# Interface substitutions in a minibinder against a DUF424 protein

A strand glutamate, set among histidines and hydrophobic side chains, marked the binding site on the DUF424 domain-containing protein from Candidatus Woesearchaeota. A 93-residue minibinder faced this site mainly through its own strands.

Target sequence: MSFVVTRKDLPEGSILVITDKEVLGKVFVEGKKQLDLSKPFYHGEEKTIEKIKEEIKSTYILHLSGENSVSLGVELGLVDNNRIIWIQNVPHAEVVLEKWS

Starting binder sequence: MKYRVQAEVVAPAKGKVLPKPIPDGDFRIYHANGDKLLISLTIEIELPEDELNEENIKKEVKKEVKKILKEHLGLDVTDEELKVFVIEVEPIN

Predicted structure:
Amino acid sequence: MSFVVTRKDLPEGSILVITDKEVLGKVFVEGKKQLDLSKPFYHGEEKTIEKIKEEIKSTYILHLSGENSVSLGVELGLVDNNRIIWIQNVPHAEVVLEKWS
Amino acid sequence: MKYRVQAEVVAPAKGKVLPKPIPDGDFRIYHANGDKLLISLTIEIELPEDELNEENIKKEVKKEVKKILKEHLGLDVTDEELKVFVIEVEPIN
């Protein structure tokens, strides 16, 4: 269970991108739905759950791709199950984190 | 000259409800926390080279997002209500 993580610090806010290592570099297509995880947007470094939780605290937009990454978002109360997109059995979610507690 | 732009845009939902994300090949719309929408998109824009700057890129992105929100949700927003994150800009031939 490995997470590949990248952080994009923009003037408008920070984006944290978390992707399961096993799906990184792959493209998933199902009808009109597409998830292209080969794009440089997803390239990053492996990080532990502990470090991910720390980085989430300063994140404005969160991207989650893959079963483990999306499950982590659900467990942390950041993602509703109804708001997950599934492409070829790969889940993907994007959320705005207005505020951390 | 033509450019491919990848962007993320935050917009007010203004009470509209999106029970599931709208997955479309060129864009996705998520209902985010706090009565907000997150629009992830990749678009093609055309700008003269001497007008390629962040302000003009954001203006073009906002124009497309307003069209998407009107068409799919019947939602009217202003440029000032849209927060644009420009992810990548790449020339295309």

That glutamate, target Glu94, began in a salt bridge with binder Arg28, with binder Tyr30 and Leu38 resting against it. All structures and binding outcomes described here were computed by a predictive model, and none was measured.

## Ile87Val

Ile87Val left predicted binding essentially unchanged. The smaller side chain, on the binder's fifth strand, still met target Phe41 and also reached target Lys8. Isoleucine was retained.

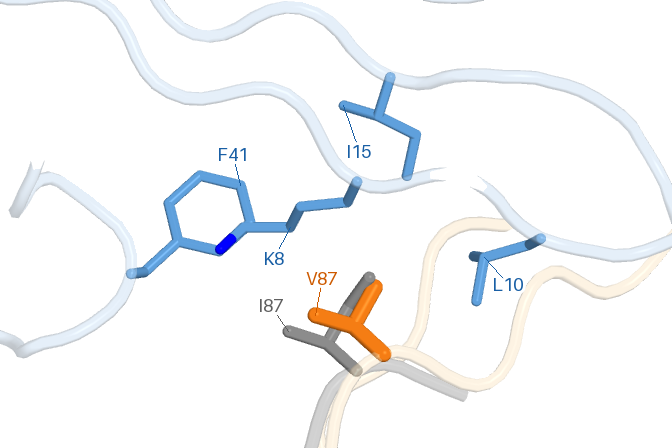
Ile87Val is shown with the old side chain in gray, the new one in orange, and target Lys8, Leu10, Ile15 and Phe41 in blue. Only one of the repeated predictions is pictured each time, with dashes for its possible hydrogen bonds; the text counts only contacts that most of the models share.

## Phe85His

Phe85His was predicted to diminish binding and was dropped. On the fifth strand, phenylalanine had covered target Leu10, Glu12, Gly13, Ile15, Tyr60 and Ile61. Histidine lost the glycine and both isoleucines, and binder Lys58 and Lys83 lost their polar bonds to target Glu12. A polar ring probably suited this largely hydrophobic patch poorly.

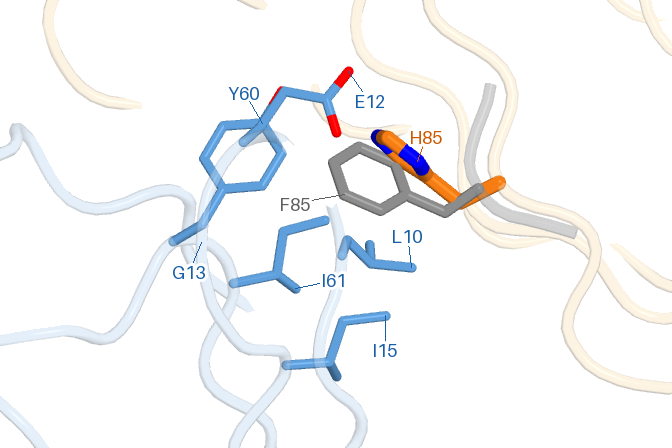
Phe85His is shown with target Leu10, Ile15, Tyr60 and Ile61.

## Pro23Val and Tyr30Phe

Pro23Val with Tyr30Phe gave a predicted gain and became the best design so far. Valine, on the second strand, kept proline's contact with target Lys33 and added target Ile85. Phenylalanine, on the third, gave up tyrosine's hydrogen bond to target His92 but stayed against Ile85, Ala93 and Glu94. Extra nonpolar contact may have helped, though neither substitution was tested alone.

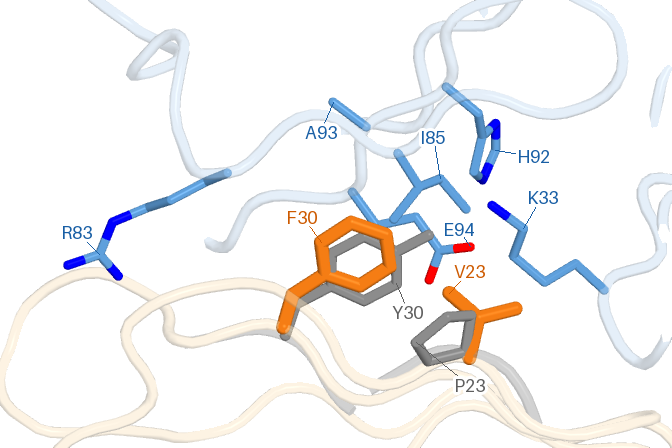
Pro23Val and Tyr30Phe appear beside target Lys33, Ile85, His92 and Glu94.

## Asp26Glu

Asp26Glu made no clear difference to modelled binding and was not kept. The loop aspartate had lacked a steady partner, and the longer glutamate only grazed target Gln34 and Lys39.

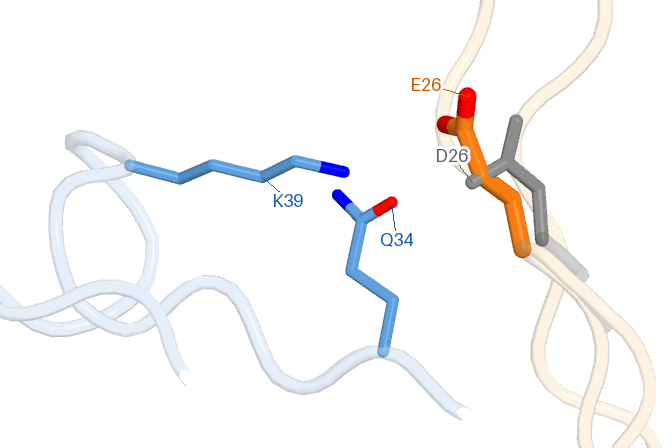
Asp26Glu is shown near target Gln34 and Lys39.

## Glu8Asp

Glu8Asp was predicted to boost binding and was carried forward. On the first strand, either acid hydrogen-bonded to target His63 and lay near the like charge of target Glu94. With aspartate, binder Ser40 gained a hydrogen bond to that glutamate, and binder Ile87 reached target Ile15. The shorter side chain may have let its neighbours settle closer.

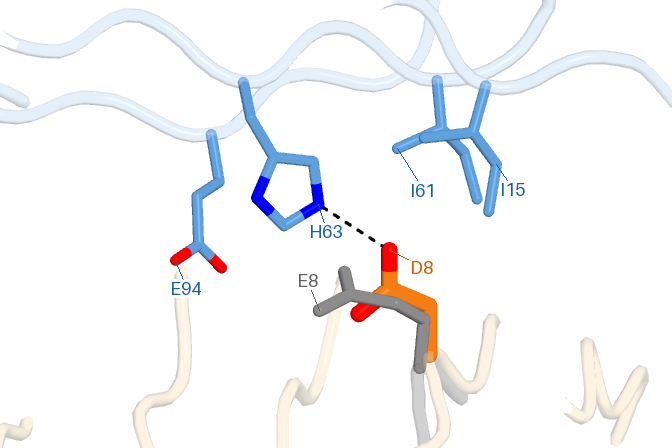
Glu8Asp appears with target Ile61, His63 and Glu94.

## Arg28Met and Phe30Ala

The mutant combining Arg28Met and Phe30Ala was expected to be a weaker binder and was discarded. Methionine touched target Ile85 and Glu94 but could not replace arginine's salt bridge or its hydrogen bond to the target Gln34 backbone. Alanine surrendered nearly all of the ring's packing. Either loss on the third strand could have been responsible.

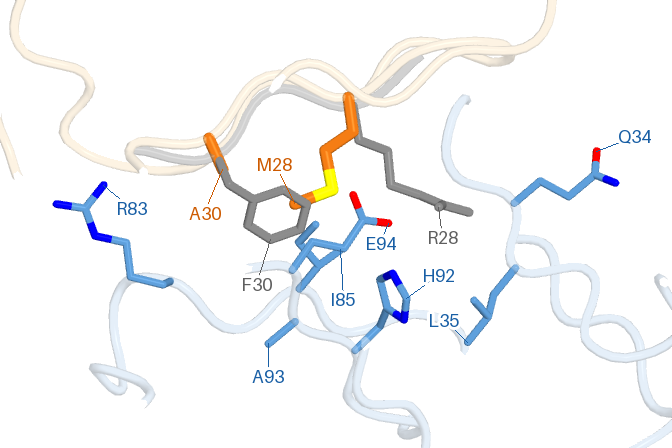
Arg28Met and Phe30Ala are shown with target Gln34, Ile85, His92 and Glu94.

## Asp8Gln and Lys83Arg

Asp8Gln with Lys83Arg made the design less likely to bind, by the model, and neither was kept. Glutamine held target His63 and replaced the like-charge approach to Glu94 with a hydrogen bond, while the fifth-strand arginine added one to target Tyr60. However, binder Gln6 lost its packing against target Phe41, as did binder Arg28 against target His92. Those losses may have outweighed the new bonds.

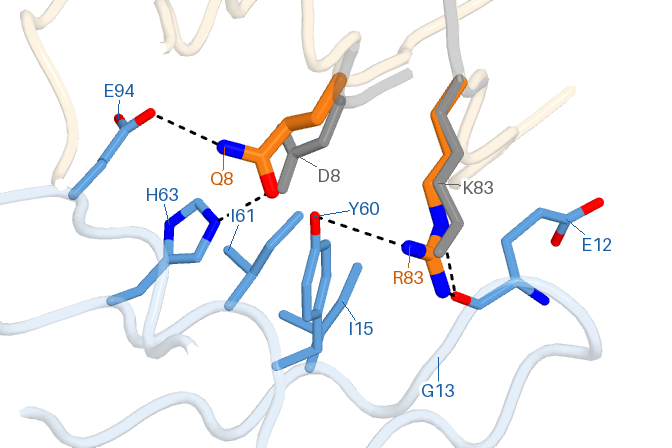
Asp8Gln and Lys83Arg appear with target Glu12, Tyr60, His63 and Glu94.

## Thr42Ile and His72Tyr

Predicted binding held level with Thr42Ile and His72Tyr, and both were left behind. Isoleucine, on the fourth strand, leaned on target Lys39, which threonine had only brushed. Binder position 72, in the helix, had no lasting target contact in either form.

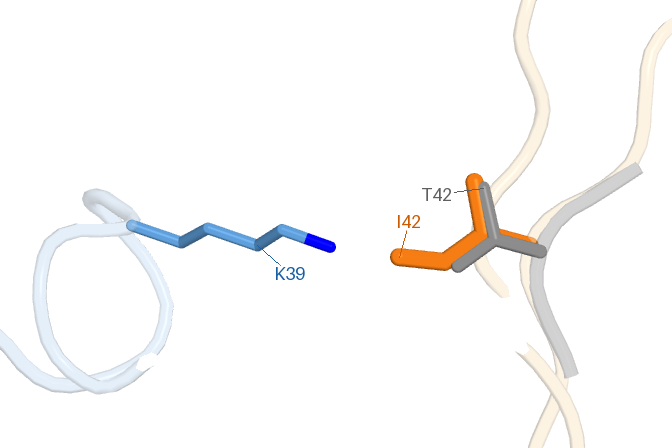
Thr42Ile is shown beside target Lys39.

## Phe30Trp and Phe85Leu

Phe30Trp with Phe85Leu was expected to make a stronger binder, and this became the best design so far. Tryptophan kept the old ring's contacts, extended to target His92 and hydrogen-bonded to target Glu94. Leucine preserved all of phenylalanine's partners. Elsewhere, binder Asp8 gained contact with target Ile61, and binder Val10 and Lys83 with target Tyr60. An indole offers both a broad face and a hydrogen-bond donor, which plausibly suited the surroundings of Glu94, but its contribution was not isolated.

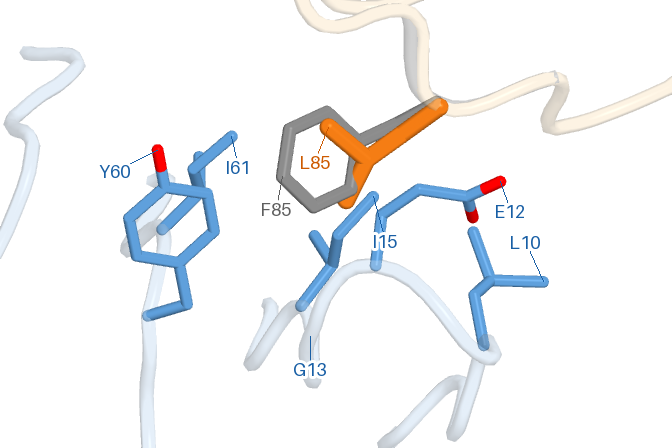
Phe85Leu appears among target Leu10, Ile15, Tyr60 and Ile61.

## Ala32Gln

Ala32Gln brought neither a predicted gain nor a loss, so alanine stayed. From the third strand, glutamine kept contact with target Val96, added Val95 and hydrogen-bonded to the target backbone at Glu94 and Val96. The contacts did not explain the lack of benefit.

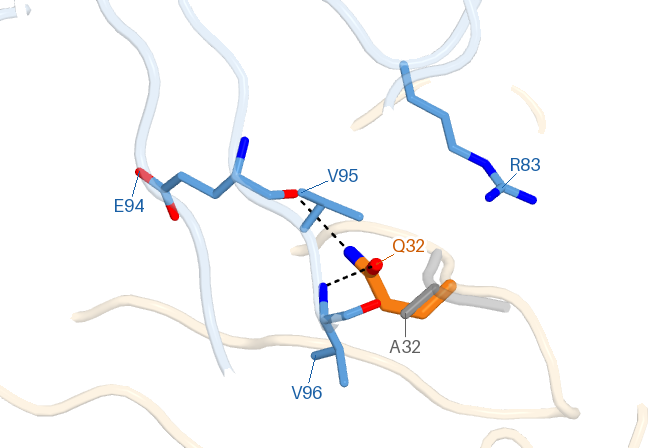
Ala32Gln is shown with target Glu94, Val95 and Val96.

## Lys20Arg

The Lys20Arg mutant was about as likely to bind, by the model, and was not adopted. Either basic side chain in this binder loop merely skimmed target Asn82.

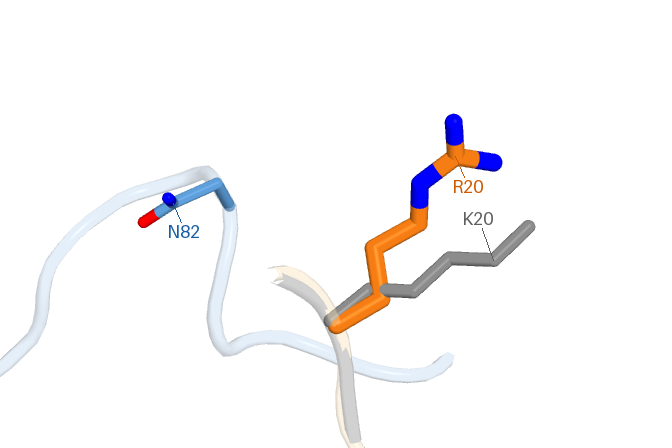
Lys20Arg appears near target Asn82.

## Val23Asn and Thr42Ile

Val23Asn with Thr42Ile had little effect on expected binding, and neither was retained. Asparagine met target Lys33 and Ile85 as valine had, suggesting that a small polar residue could serve here. Isoleucine this time made only glancing contact with target Lys39.

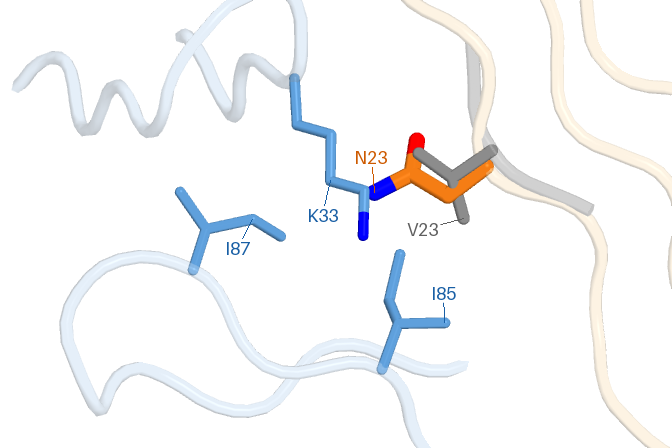
Val23Asn is shown with target Lys33, Ile85 and Ile87.

## Lys20Glu and Val23Asn

Lys20Glu with Val23Asn was predicted to bind much like the best design so far, which stayed in place. Reversing the loop charge removed only a faint contact with target Asn82, and asparagine again preserved valine's partners.

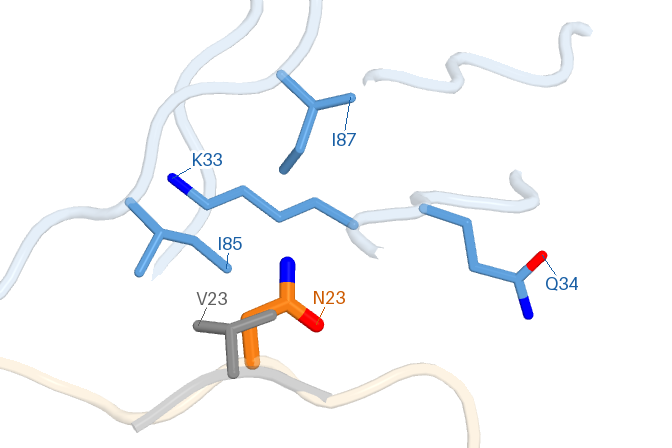
Val23Asn appears beside target Lys33, Gln34 and Ile85.

## Trp30Thr and Ile87Met

Trp30Thr with Ile87Met produced a predicted loss and was rejected. Threonine gave up the indole's packing and hydrogen bond, scarcely reaching target Arg83 and Glu94, and binder Arg28 let go of the target Gln34 backbone. Methionine still met target Ile15 and Phe41, so removal of the ring seemed the likelier cause.

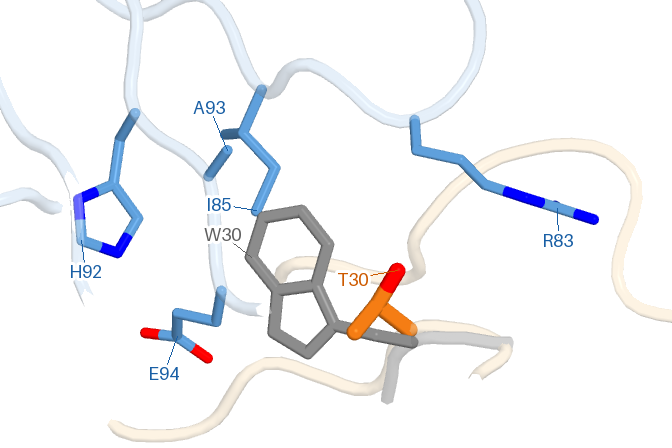
Trp30Thr is shown with target Arg83, Ile85, His92 and Glu94.

## Glu54Ile and Leu85Glu

Together, Glu54Ile and Leu85Glu were predicted to diminish binding and were set aside. The helix substitution removed a negative charge near target Glu12, but the strand substitution introduced another. The new glutamate hydrogen-bonded to the target backbone at Glu12 and Gly13 while abandoning Ile15, Tyr60 and Ile61. As with histidine here, lost hydrophobic packing was a plausible cause.

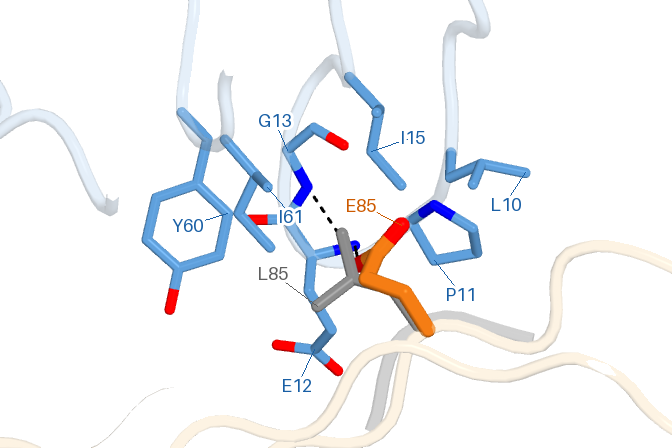
Leu85Glu appears with target Glu12, Gly13, Ile15, Tyr60 and Ile61.

## Val23Leu and Val86Lys

Val23Leu with Val86Lys was far less likely to bind, by the model, and was discarded. Leucine kept target Lys33 and Ile85, and lysine, like valine before it, hardly touched target Leu10. Binder Arg28 lost a hydrogen bond to target His92, but the contacts did not account for so large a drop. The new charge may have disturbed the binder's own fifth strand.

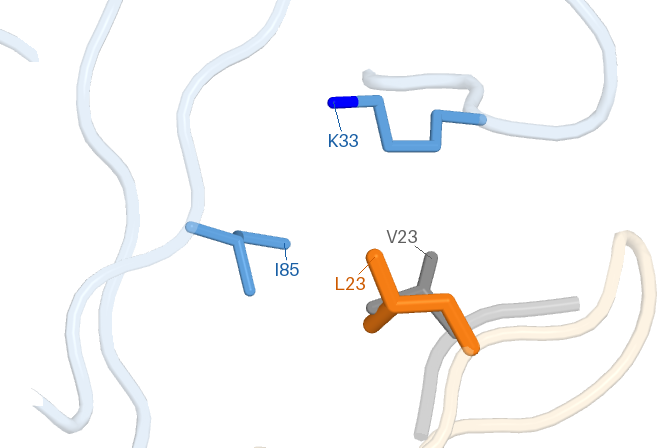
Val23Leu is shown beside target Lys33 and Ile85.

## Lys83Tyr

Lys83Tyr was neutral for predicted binding, and lysine remained. Tyrosine reproduced the packing against target Glu12 and Tyr60 and the hydrogen bond to the Glu12 backbone. The salt bridge from binder Lys36 to target Glu98 disappeared without evident cost.

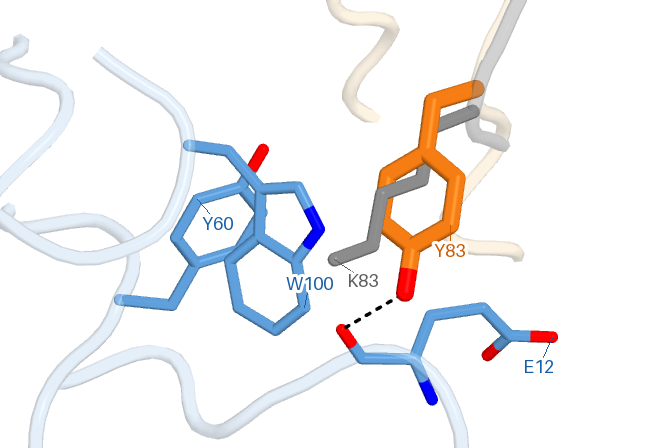
Lys83Tyr appears with target Glu12, Tyr60 and Trp100.

## Asp8Glu and Ile87Val

Asp8Glu with Ile87Val was expected to give a weaker binder and was not kept. Glutamate retained its bond to target His63 and picked up target Ile15, while valine traded that isoleucine for target Lys8. The earlier single substitutions pointed to the longer acid as the probable cause.

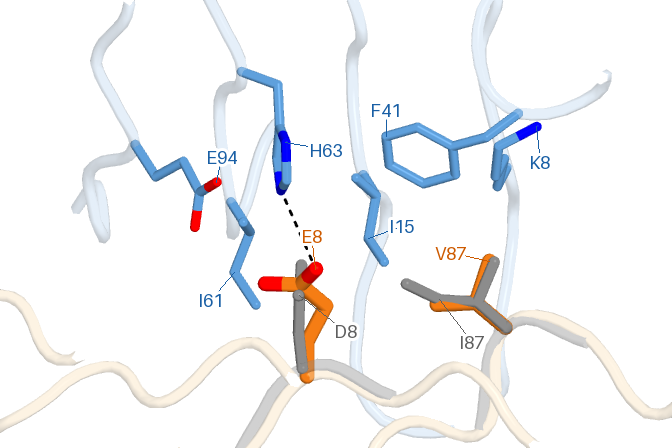
Asp8Glu and Ile87Val are shown with target Lys8, Ile15, Phe41 and His63.

## Val23Trp and Glu88Tyr

Val23Trp with Glu88Tyr led to a predicted loss, and both were dropped. Tryptophan spread onto target Gln34, Leu35, Ile87 and His92, while binder Arg28 lost its hydrogen bonds to target Gln34 and His92. Binder position 88, on the fifth strand, made no steady target contact either way. The bulky ring may have crowded out the arginine.

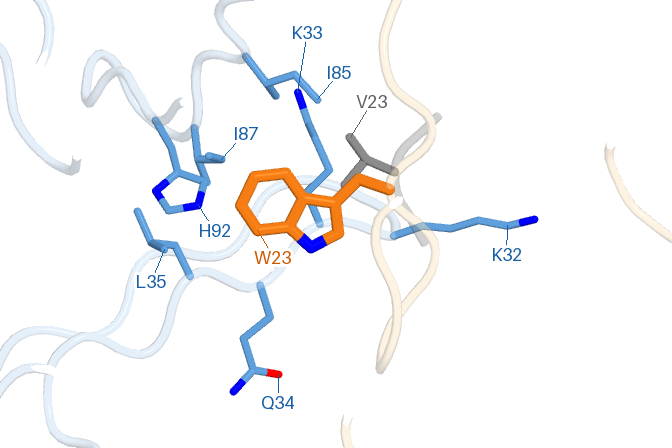
Val23Trp appears among target Lys33, Gln34, Leu35 and His92.

## Glu8Asp, Pro23Val, Tyr30Trp and Phe85Leu

The best design overall carried Glu8Asp, Pro23Val, Tyr30Trp and Phe85Leu. It was expected to be a far stronger binder than the starting design, and its interface was predicted with confidence.

Final binder sequence: MKYRVQADVVAPAKGKVLPKPIVDGDFRIWHANGDKLLISLTIEIELPEDELNEENIKKEVKKEVKKILKEHLGLDVTDEELKVLVIEVEPIN

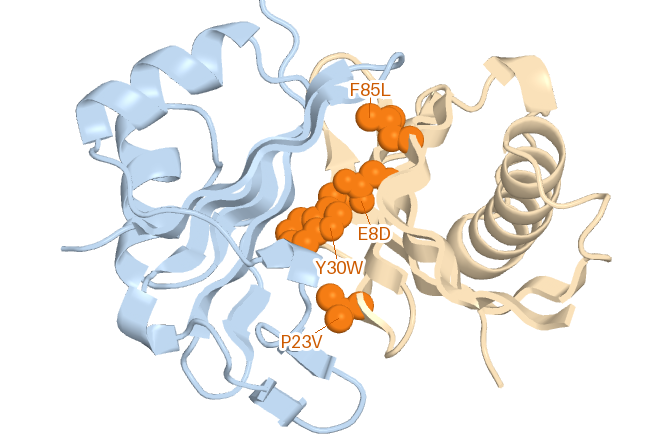
The final complex is shown with the target in pale blue, the binder in pale orange and the substituted side chains as orange spheres.

The predictions favored a binder that surrounded target Glu94 and covered the hydrophobic patch around target Ile15 and Ile61. On the binder, that meant Arg28 for the salt bridge, an aromatic ring at position 30 (tryptophan in the best design), a short aspartate at position 8 facing target His63, and leucine or phenylalanine at position 85. A compact valine or asparagine suited position 23. Binder Leu38 lay against both regions but was never varied.

The predictions disfavored polar or acidic residues at binder position 85 and longer side chains at position 8. On the evidence of paired substitutions only, they also argued against replacing Arg28, shrinking position 30, enlarging position 23 or placing lysine at position 86. Substitutions at binder positions 20, 26, 32 and 42 offered little, and additional contacts alone were an unreliable guide to a predicted gain.